# Mutating a minibinder against HicA

The target is HicA, from Enterobacterales.

Target sequence: MEIEYPNKESGCRRQKTLSDVFSRPINGSIKWSDIEALFTALGAEIHEREGSRIAVLLNGEKRIFHRPHPRPTTDKGAVNSIRIWLDSLGIKP

Starting binder sequence: QKKMTKKEIIKTLERIKDDTELMEYTAKFFKEQGDKDSVKRAEKDMKDDDKRSKKLIKLLKELQ

This is the structural model for those sequences.
């Protein structure tokens, strides 16, 4: 899938984040802020829910994920979950 | 004034129900993918939703 990003600088960073999400071995250093920026760049709606929960609506599908607290990075389990979901939507680097 | 009305309690219970349904759907998806960590997180969320719902239902009964 070819992804259209709003500008060159943002697109390079979002594409790097997408590639990092699909990296093997699983990358445990991805900033959660970059995950949310990637979702937004892909056209997702992000809605705050109870506590650390967010609902992410993307391509007509909705899933709940958790923001890490207080760490800025996304744990490997969450990265893997995100990769699985994006792959199921046909979104790959 | 600061007390929840019956209407506010019912609205909150509906929101919790929507969230629980989304968590069930999320858990089913990740269970099919073998993602045990995501399933455990969703099950914890659903348990927390159940506890909160029970408290609100009790409060609603007290207002009737």
């Amino acid at each position: 899938m070819e992804i259209e990003y709003p500008n060159k600088e943002s697109g390079c960073r979002r594409q790097k984040t997408l590639s990092d999400v699909f990296s093997r071995p699983i990358n445990g250093s991805i900033k959660w802020s970059d995950i949310e920026a990637l979702f937004t760049a892909l056209g997702a709606e992000i809605h705050e829910r109870e506590g650390s929960r967010i609902a992410v609506l993307l391509n007509g599908e909705k899933r709940i994920f958790h923001r890490p607290h207080p760490r800025p990075t996304t744990d490997k389990g969450a990265v893997n979950s995100i990769r699985i979901w994006l792959d199921s939507l046909g979104i790959k680097p | 004034q600061k007390k929840m009305t019956k209407k506010e309690i019912i609205k909150t219970l509906e929101r919790i129900k929507d969230d629980t349904e989304l968590m069930e759907y999320t858990a089913k998806f990740f269970k099919e993918q073998g993602d045990k960590d995501s399933v455990k997180r969703a099950e914890k969320d659903m348990k927390d939703d159940d506890k909160r719902s029970k408290k609100l239902i009790k409060l609603l009964k007290e207002l009737q």

None of these binders has been made or assayed, so every structure and outcome here is a computed prediction.

## Variant 1: Q33K, S53A

The starting binder has no reliable placement on HicA, and so no contacts to consult. What follows from Q33K in its first helix and S53A in its second?

Prediction: The pair is computed to be favorable and is kept. The binder now finds a position, with Lys33 against target Ile84, probably using lysine's hydrocarbon stem. Ala53 makes no lasting contact but may steady its helix, so either mutation could be responsible.

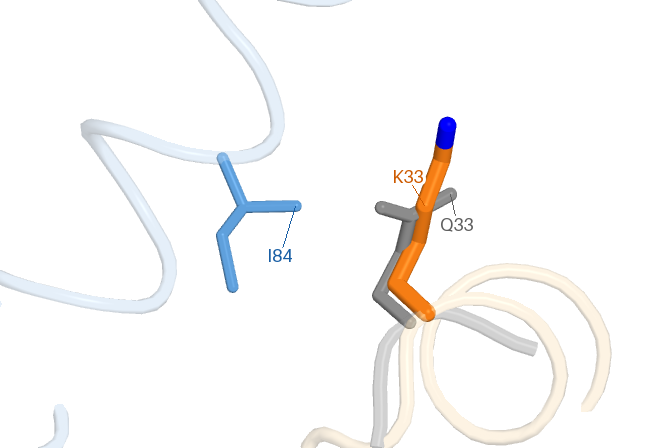
Q33K beside target Ile84, with the old side chain gray, the new one orange and target residues blue. In every panel, a dashed line is a polar contact in that particular model; some don't hold up in repeat predictions, and the text doesn't count them.

## Variant 2: D19E, L22Y, D49W

Binder Asp19 and Asp49 form salt bridges with target Arg49 and Arg53, respectively, while Leu22 rests against target Lys62 and Ile64. How do D19E, L22Y and D49W compare with the best design so far?

Prediction: They are computed to be strongly unfavorable, leaving no dependable placement. Tryptophan cannot form a salt bridge, and tyrosine may crowd leucine's site. Variant 1 remains the base.

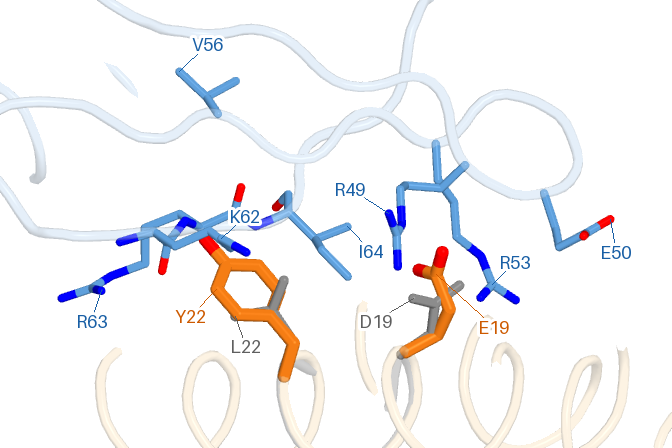
L22Y and D19E overlaid on the earlier pose, near target Arg49, Lys62 and Ile64.

## Variant 3: K33Q, R41Y, D49E

Binder Lys33 touches target Ile84, Arg41 hydrogen-bonds to target Ser81, and Asp49 pairs with target Arg53. What do K33Q, R41Y and D49E do?

Prediction: This set is computed to be unfavorable and is dropped. The binding position becomes uncertain, perhaps because rigid tyrosine cannot follow arginine's path.

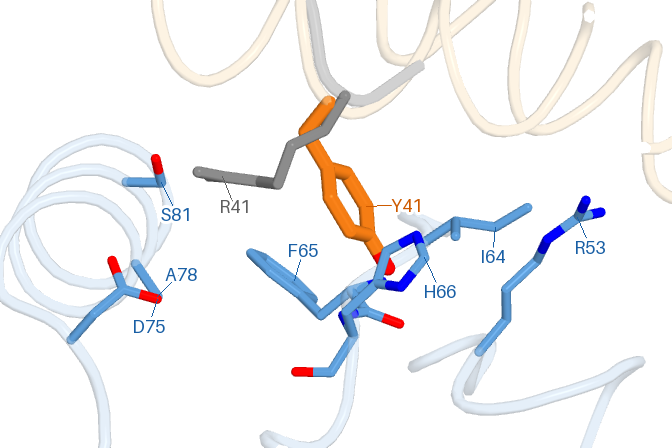
R41Y overlaid on the earlier pose, near target His66 and Ser81.

## Variant 4: D19G, F29W, D49V

Binder Phe29 nestles among target Arg63, Ile84, Trp85 and Ser88. What if F29W enlarges it while D19G and D49V replace the partners of target Arg49 and Arg53?

Prediction: The result is computed to be unfavorable, with no settled complex. Removing the acids plausibly costs electrostatic attraction, and glycine may loosen the first helix.

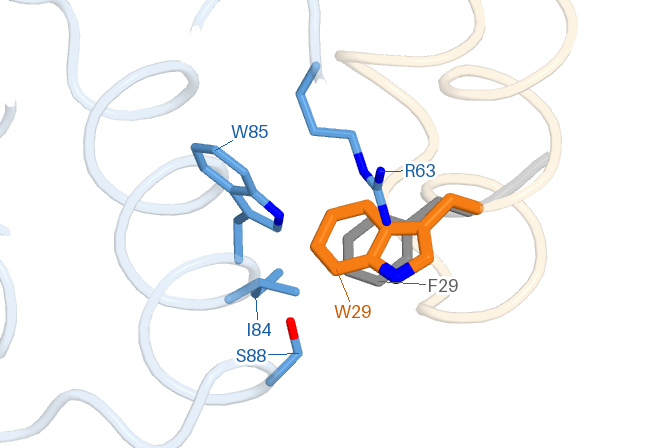
F29W overlaid on the earlier pose, among target Arg63, Ile84, Trp85 and Ser88.

## Variant 5: F29E, D35N, D45K

The binder's loop residue Asp35 contacts target Ser81 and Ile84. In the second helix, Asp45 forms a salt bridge with target Arg53 and hydrogen-bonds to target His66. How do D35N and D45K fare alongside F29E, beside target Trp85?

Prediction: Together they are computed to be strongly unfavorable, and the binder cannot be reliably placed. Lys45 would probably repel target Arg53, while Glu29 would bring charge onto a largely nonpolar patch.

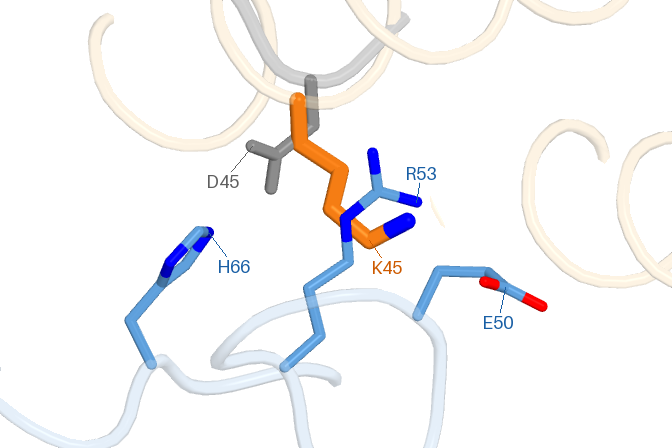
D45K overlaid on the earlier pose, near target Glu50, Arg53 and His66.

## Variant 6: D45V, D49S

Binder Asp45 and Asp49, a helical turn apart, both pair with target Arg53. What happens when D45V and D49S make them neutral?

Prediction: The change is computed to be strongly unfavorable. No clear interface remains, suggesting that these acids anchor the second helix to the arginine.

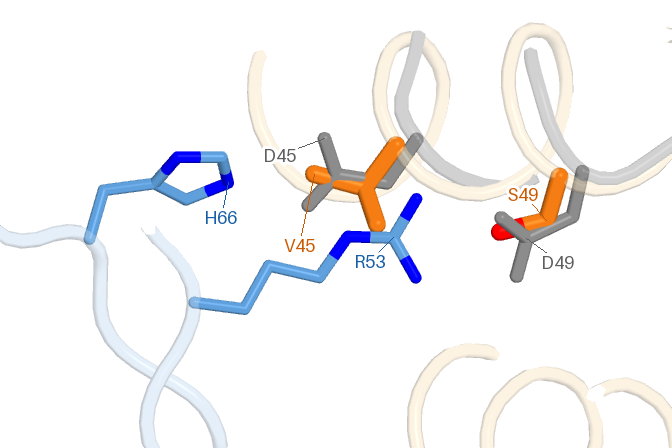
D45V and D49S overlaid on the earlier pose, near target Arg53 and His66.

## Variant 7: Y25R, F29V, D35A

Binder Tyr25 hydrogen-bonds to target Glu61 and leans on target Arg63, while Phe29 and Asp35 both touch target Ile84. What about Y25R, F29V and D35A?

Prediction: The variant is computed to be unfavorable, its placement unresolved. Valine and alanine probably cover less surface, and Arg25 may repel target Arg63.

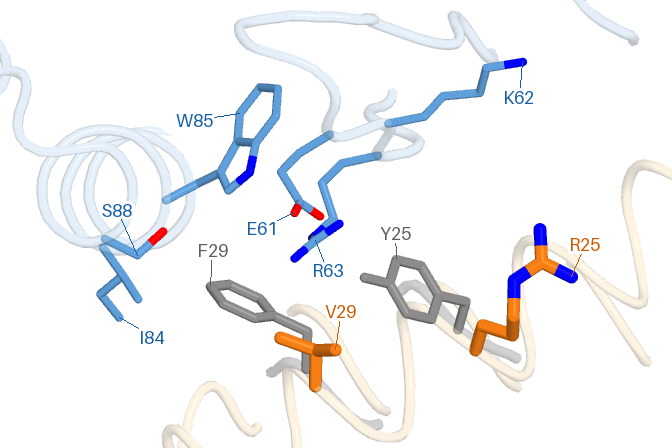
F29V and Y25R overlaid on the earlier pose, near target Glu61, Arg63 and Trp85.

## Variant 8: F29E, D45E, D49E

D45E and D49E lengthen the acids facing target Arg53, and F29E replaces the ring against target Ile84 and Trp85. Which way does this go?

Prediction: It is computed to be strongly unfavorable, with no trustworthy arrangement. Losing the ring could suffice, so the effect of the longer acids stays open.

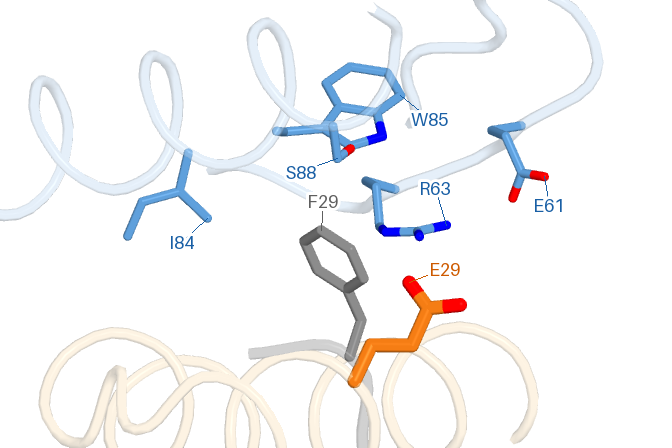
F29E overlaid on the earlier pose, near target Arg63, Ile84 and Trp85.

## Variant 9: K33N, R41K, R52K

Binder Arg52 forms a salt bridge with target Glu50, Lys33 meets target Ile84, and Arg41 reaches target Ser81. What comes of K33N, R41K and R52K?

Prediction: These mutations are computed to be unfavorable, so variant 1 stands. The docking becomes doubtful. Lysine keeps arginine's charge but may lack the necessary reach, as may the short Asn33.

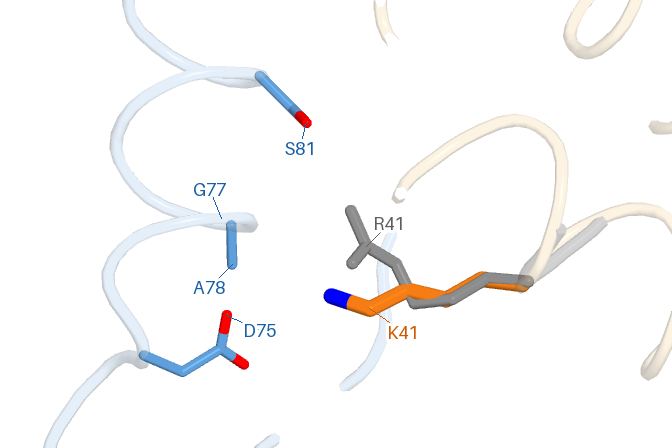
R41K overlaid on the earlier pose, near target Asp75 and Ser81.

## Variant 10: M23Q, D35E, S38T

Binder Met23 lies against target Arg53 and Ile64, while Asp35 and Ser38 hydrogen-bond to target Ser81. How does the design respond to M23Q, D35E and S38T?

Prediction: The combination is computed to be favorable and is carried forward. Glu35 retains the loop's contacts and adds a hydrogen bond to target Asn80. Thr38 keeps its bond and also presses against target Ser81. Gln23 holds only target Ile64, and binder Arg41 shifts from target Ser81 to His66. Glutamate's reach and threonine's methyl group plausibly outweigh the lost contacts.

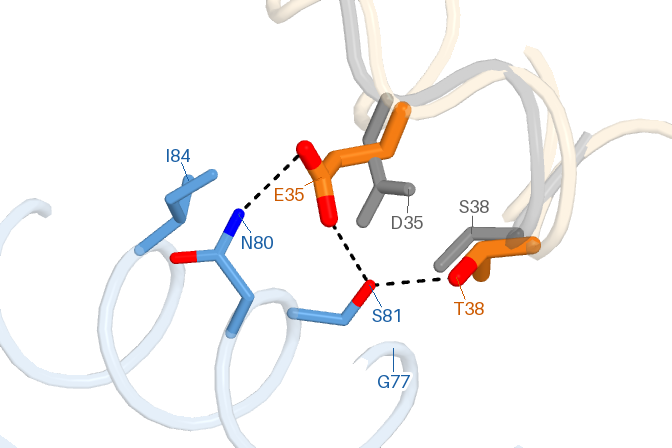
D35E and S38T beside target Asn80, Ser81 and Ile84.

## Variant 11: D18P, F30Y, R41L

Binder Asp18 has no persistent target partner, Phe30 touches target Phe65 and Ser81, and Arg41 now meets target His66. What might D18P, F30Y and R41L do?

Prediction: Against variant 10, they are computed to be strongly unfavorable, with no definite binding position. Proline may disturb the first helix, and tyrosine's hydroxyl may lack room.

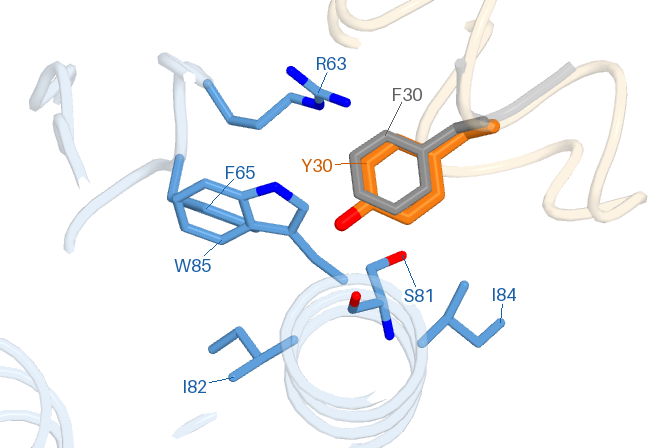
F30Y overlaid on the earlier pose, near target Phe65, Ser81 and Trp85.

## Variant 12: R15N, R41K

Binder Arg15 sits near the like-charged target Arg49, and Arg41 rests on target His66. What is the effect of R15N with R41K?

Prediction: The effect is computed to be strongly unfavorable, and the placement turns unreliable. Easing repulsion would ordinarily help, so the contacts do not readily explain this.

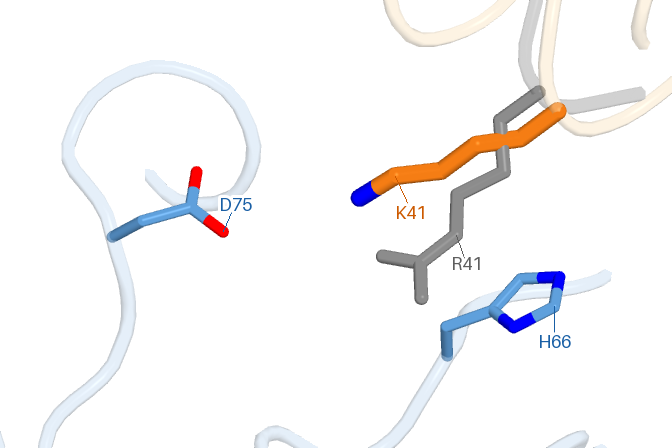
R41K beside target His66 and Asp75.

## Variant 13: K33Q, R41F, D49E

Binder Lys33, Arg41 and Asp49 contact target Ile84, His66 and Arg53, respectively. Where do K33Q, R41F and D49E lead?

Prediction: This trio is computed to be strongly unfavorable and yields no convincing complex. Phenylalanine can stack with histidine, but may be too rigid here, and the longer acid may misalign the salt bridge.

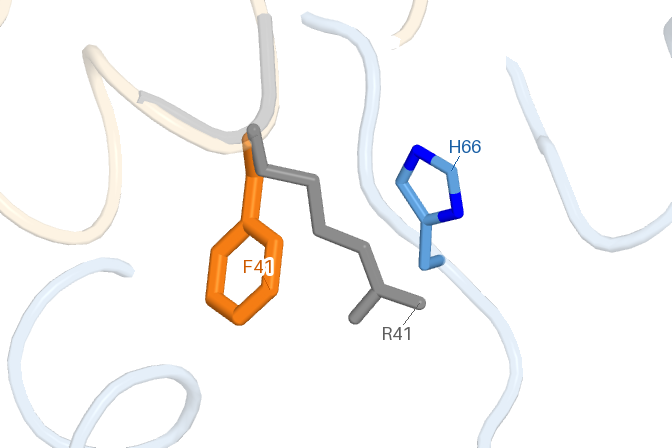
R41F overlaid on the earlier pose, beside target His66.

## Variant 14: R15M, Q23K, E35D

Binder Arg15 neighbors target Arg49, Gln23 touches target Ile64, and Glu35 bonds to target Asn80 and Ser81. How about R15M, Q23K and E35D?

Prediction: The outcome is computed to be strongly unfavorable, with the interface undefined. Since Asp35 was tolerated earlier, likelier causes are losing Arg15 or bringing Lys23 near the positive target Arg53.

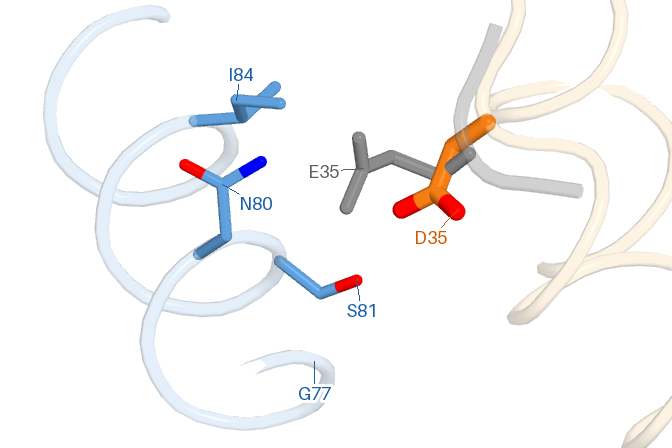
E35D overlaid on the earlier pose, near target Asn80, Ser81 and Ile84.

## Variant 15: D19E, E35N

D19E lengthens the partner of target Arg49, while E35N puts a shorter, neutral residue by target Asn80, Ser81 and Ile84. What results?

Prediction: Though chemically modest, the pair is computed to be strongly unfavorable. The binder loses its defined position, possibly because both sites are sensitive to side-chain length.

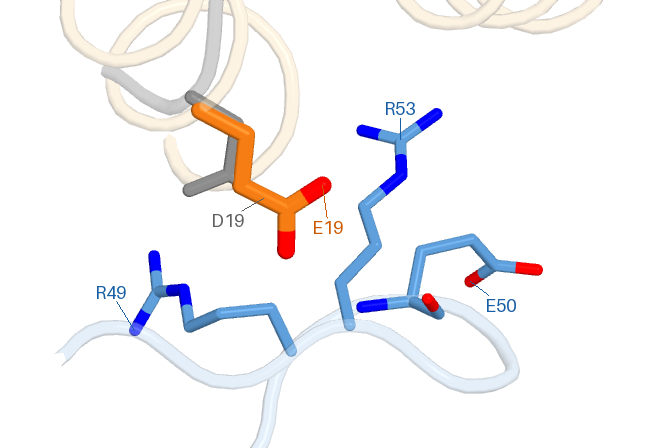
D19E overlaid on the earlier pose, near target Arg49, Glu50 and Arg53.

## Variant 16: L22E, E35I, R41L

Binder Leu22 covers target Lys62 and Ile64, Glu35 bonds to target Asn80 and Ser81, and Arg41 touches target His66. What if L22E, E35I and R41L switch their polarity?

Prediction: The switch is computed to be strongly unfavorable, leaving the docking uncertain. Isoleucine's side chain cannot hydrogen-bond, and Glu22 probably suits the nonpolar target Ile64 poorly.

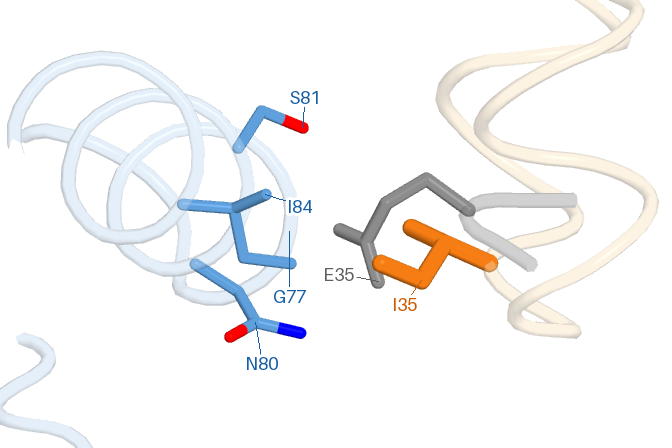
E35I beside target Asn80, Ser81 and Ile84.

## Variant 17: F29L, R52N

Binder Phe29 sits against target Ile84 and Trp85, and Arg52 pairs with target Glu50. How do F29L and R52N perform?

Prediction: They are computed to be strongly unfavorable, without a secure placement. Leucine may not fill the ring's space, and asparagine cannot preserve the salt bridge.

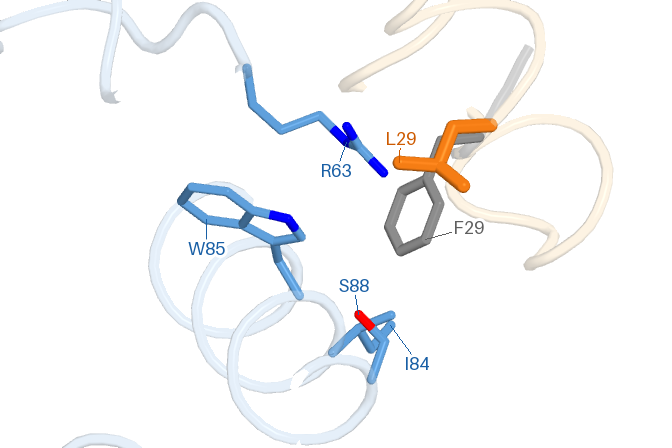
F29L overlaid on the earlier pose, among target Arg63, Ile84, Trp85 and Ser88.

## Variant 18: D19E, F29W, K33Q

Binder Asp19 pairs with target Arg49, while Phe29 and Lys33 share target Ile84. What should we expect from D19E, F29W and K33Q?

Prediction: Variant 10 remains the best design so far, as this set is computed to be strongly unfavorable. No clear binding mode emerges. Tryptophan may be too bulky, though each of these mutations has appeared in another unfavorable set.

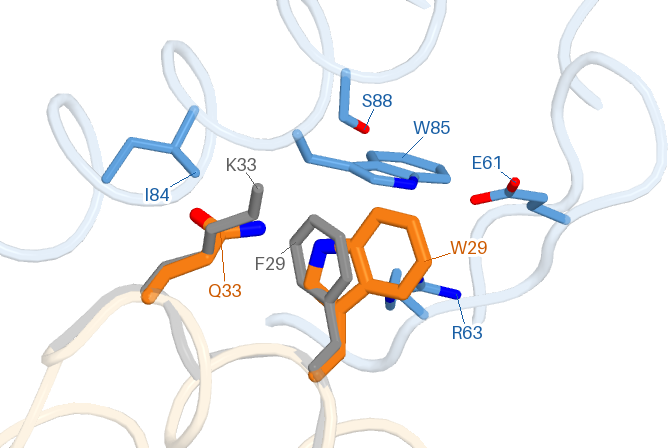
F29W and K33Q overlaid on the earlier pose, near target Arg63, Ile84 and Trp85.

## Variant 19: Q23M, A42L, E62K

Binder Gln23 touches target Ile64, whereas Ala42 and Glu62, in the binder's second helix, make no lasting target contact. What do Q23M, A42L and E62K bring?

Prediction: The set is computed to be favorable and is kept. Met23 again spans target Arg53 and Ile64, Leu42 just grazes target Ile64, and binder Lys62 has no regular partner. Elsewhere, binder Asp19 gains a salt bridge to target Arg53, Tyr25 a hydrogen bond to target Glu61, and Thr26 a contact with target Ile64, while Asp45 loses its backbone hydrogen bond with target Arg53. Fuller nonpolar packing around target Ile64 is a plausible cause.

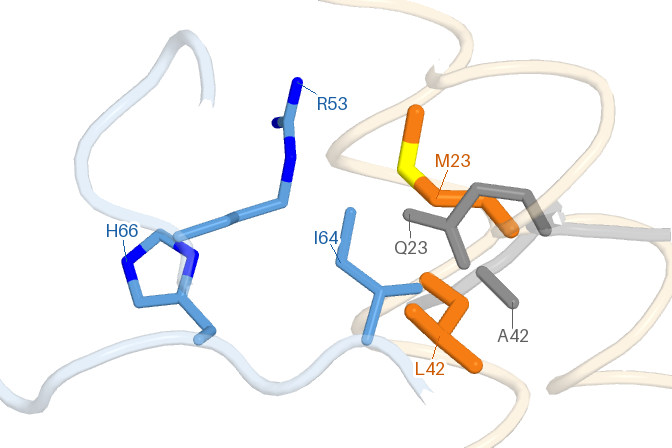
Q23M and A42L beside target Arg53, Ile64 and His66.

## The resulting design

Variant 19 is the best overall and is computed to be far more favorable than the start. It carries Q33K, D35E, S38T, A42L, S53A and E62K, with Met23 restored.

Final sequence: QKKMTKKEIIKTLERIKDDTELMEYTAKFFKEKGEKDTVKRLEKDMKDDDKRAKKLIKLLKKLQ

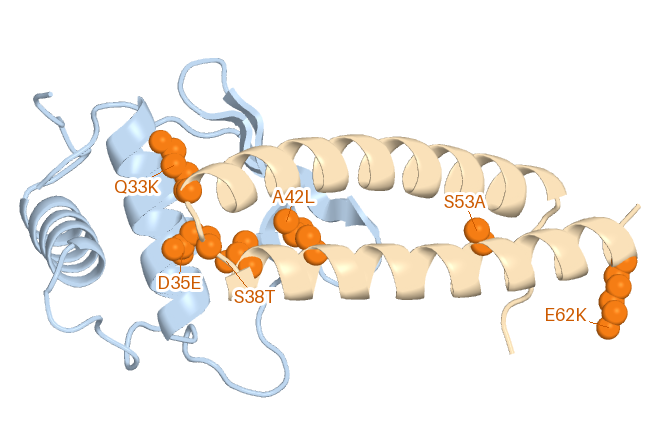
The final complex, with the target pale blue, the binder pale orange and side chains that differ from the start as orange spheres.

## What HicA wants from a binder

No mutation was tried alone, so preferences at single positions are inferences.

The predictions favor a largely nonpolar face on the first helix. Binder Leu22, Met23 and Thr26 cover target Ile64, Tyr25 lies on target Arg63, Phe30 meets target Phe65, and Phe29 and the stem of Lys33 settle against target Ile84.

Around that face, they favor matched charges: aspartates at binder positions 19, 45 and 49 for target Arg53, with Asp19 also serving target Arg49, and arginines at 15 and 52 for target Glu50. Hydrogen bonds complete the modelled interface, from binder Glu35 to target Asn80 and Ser81, Thr38 to target Ser81, and Arg41 to target His66.

The predictions argue against removing those acids, putting charge at binder positions 22 or 29, resizing Phe29 or replacing Arg41. Even charge-preserving mutations such as D19E, D49E and R41K appear only in unfavorable variants, suggesting that this surface selects for length and shape as well as charge.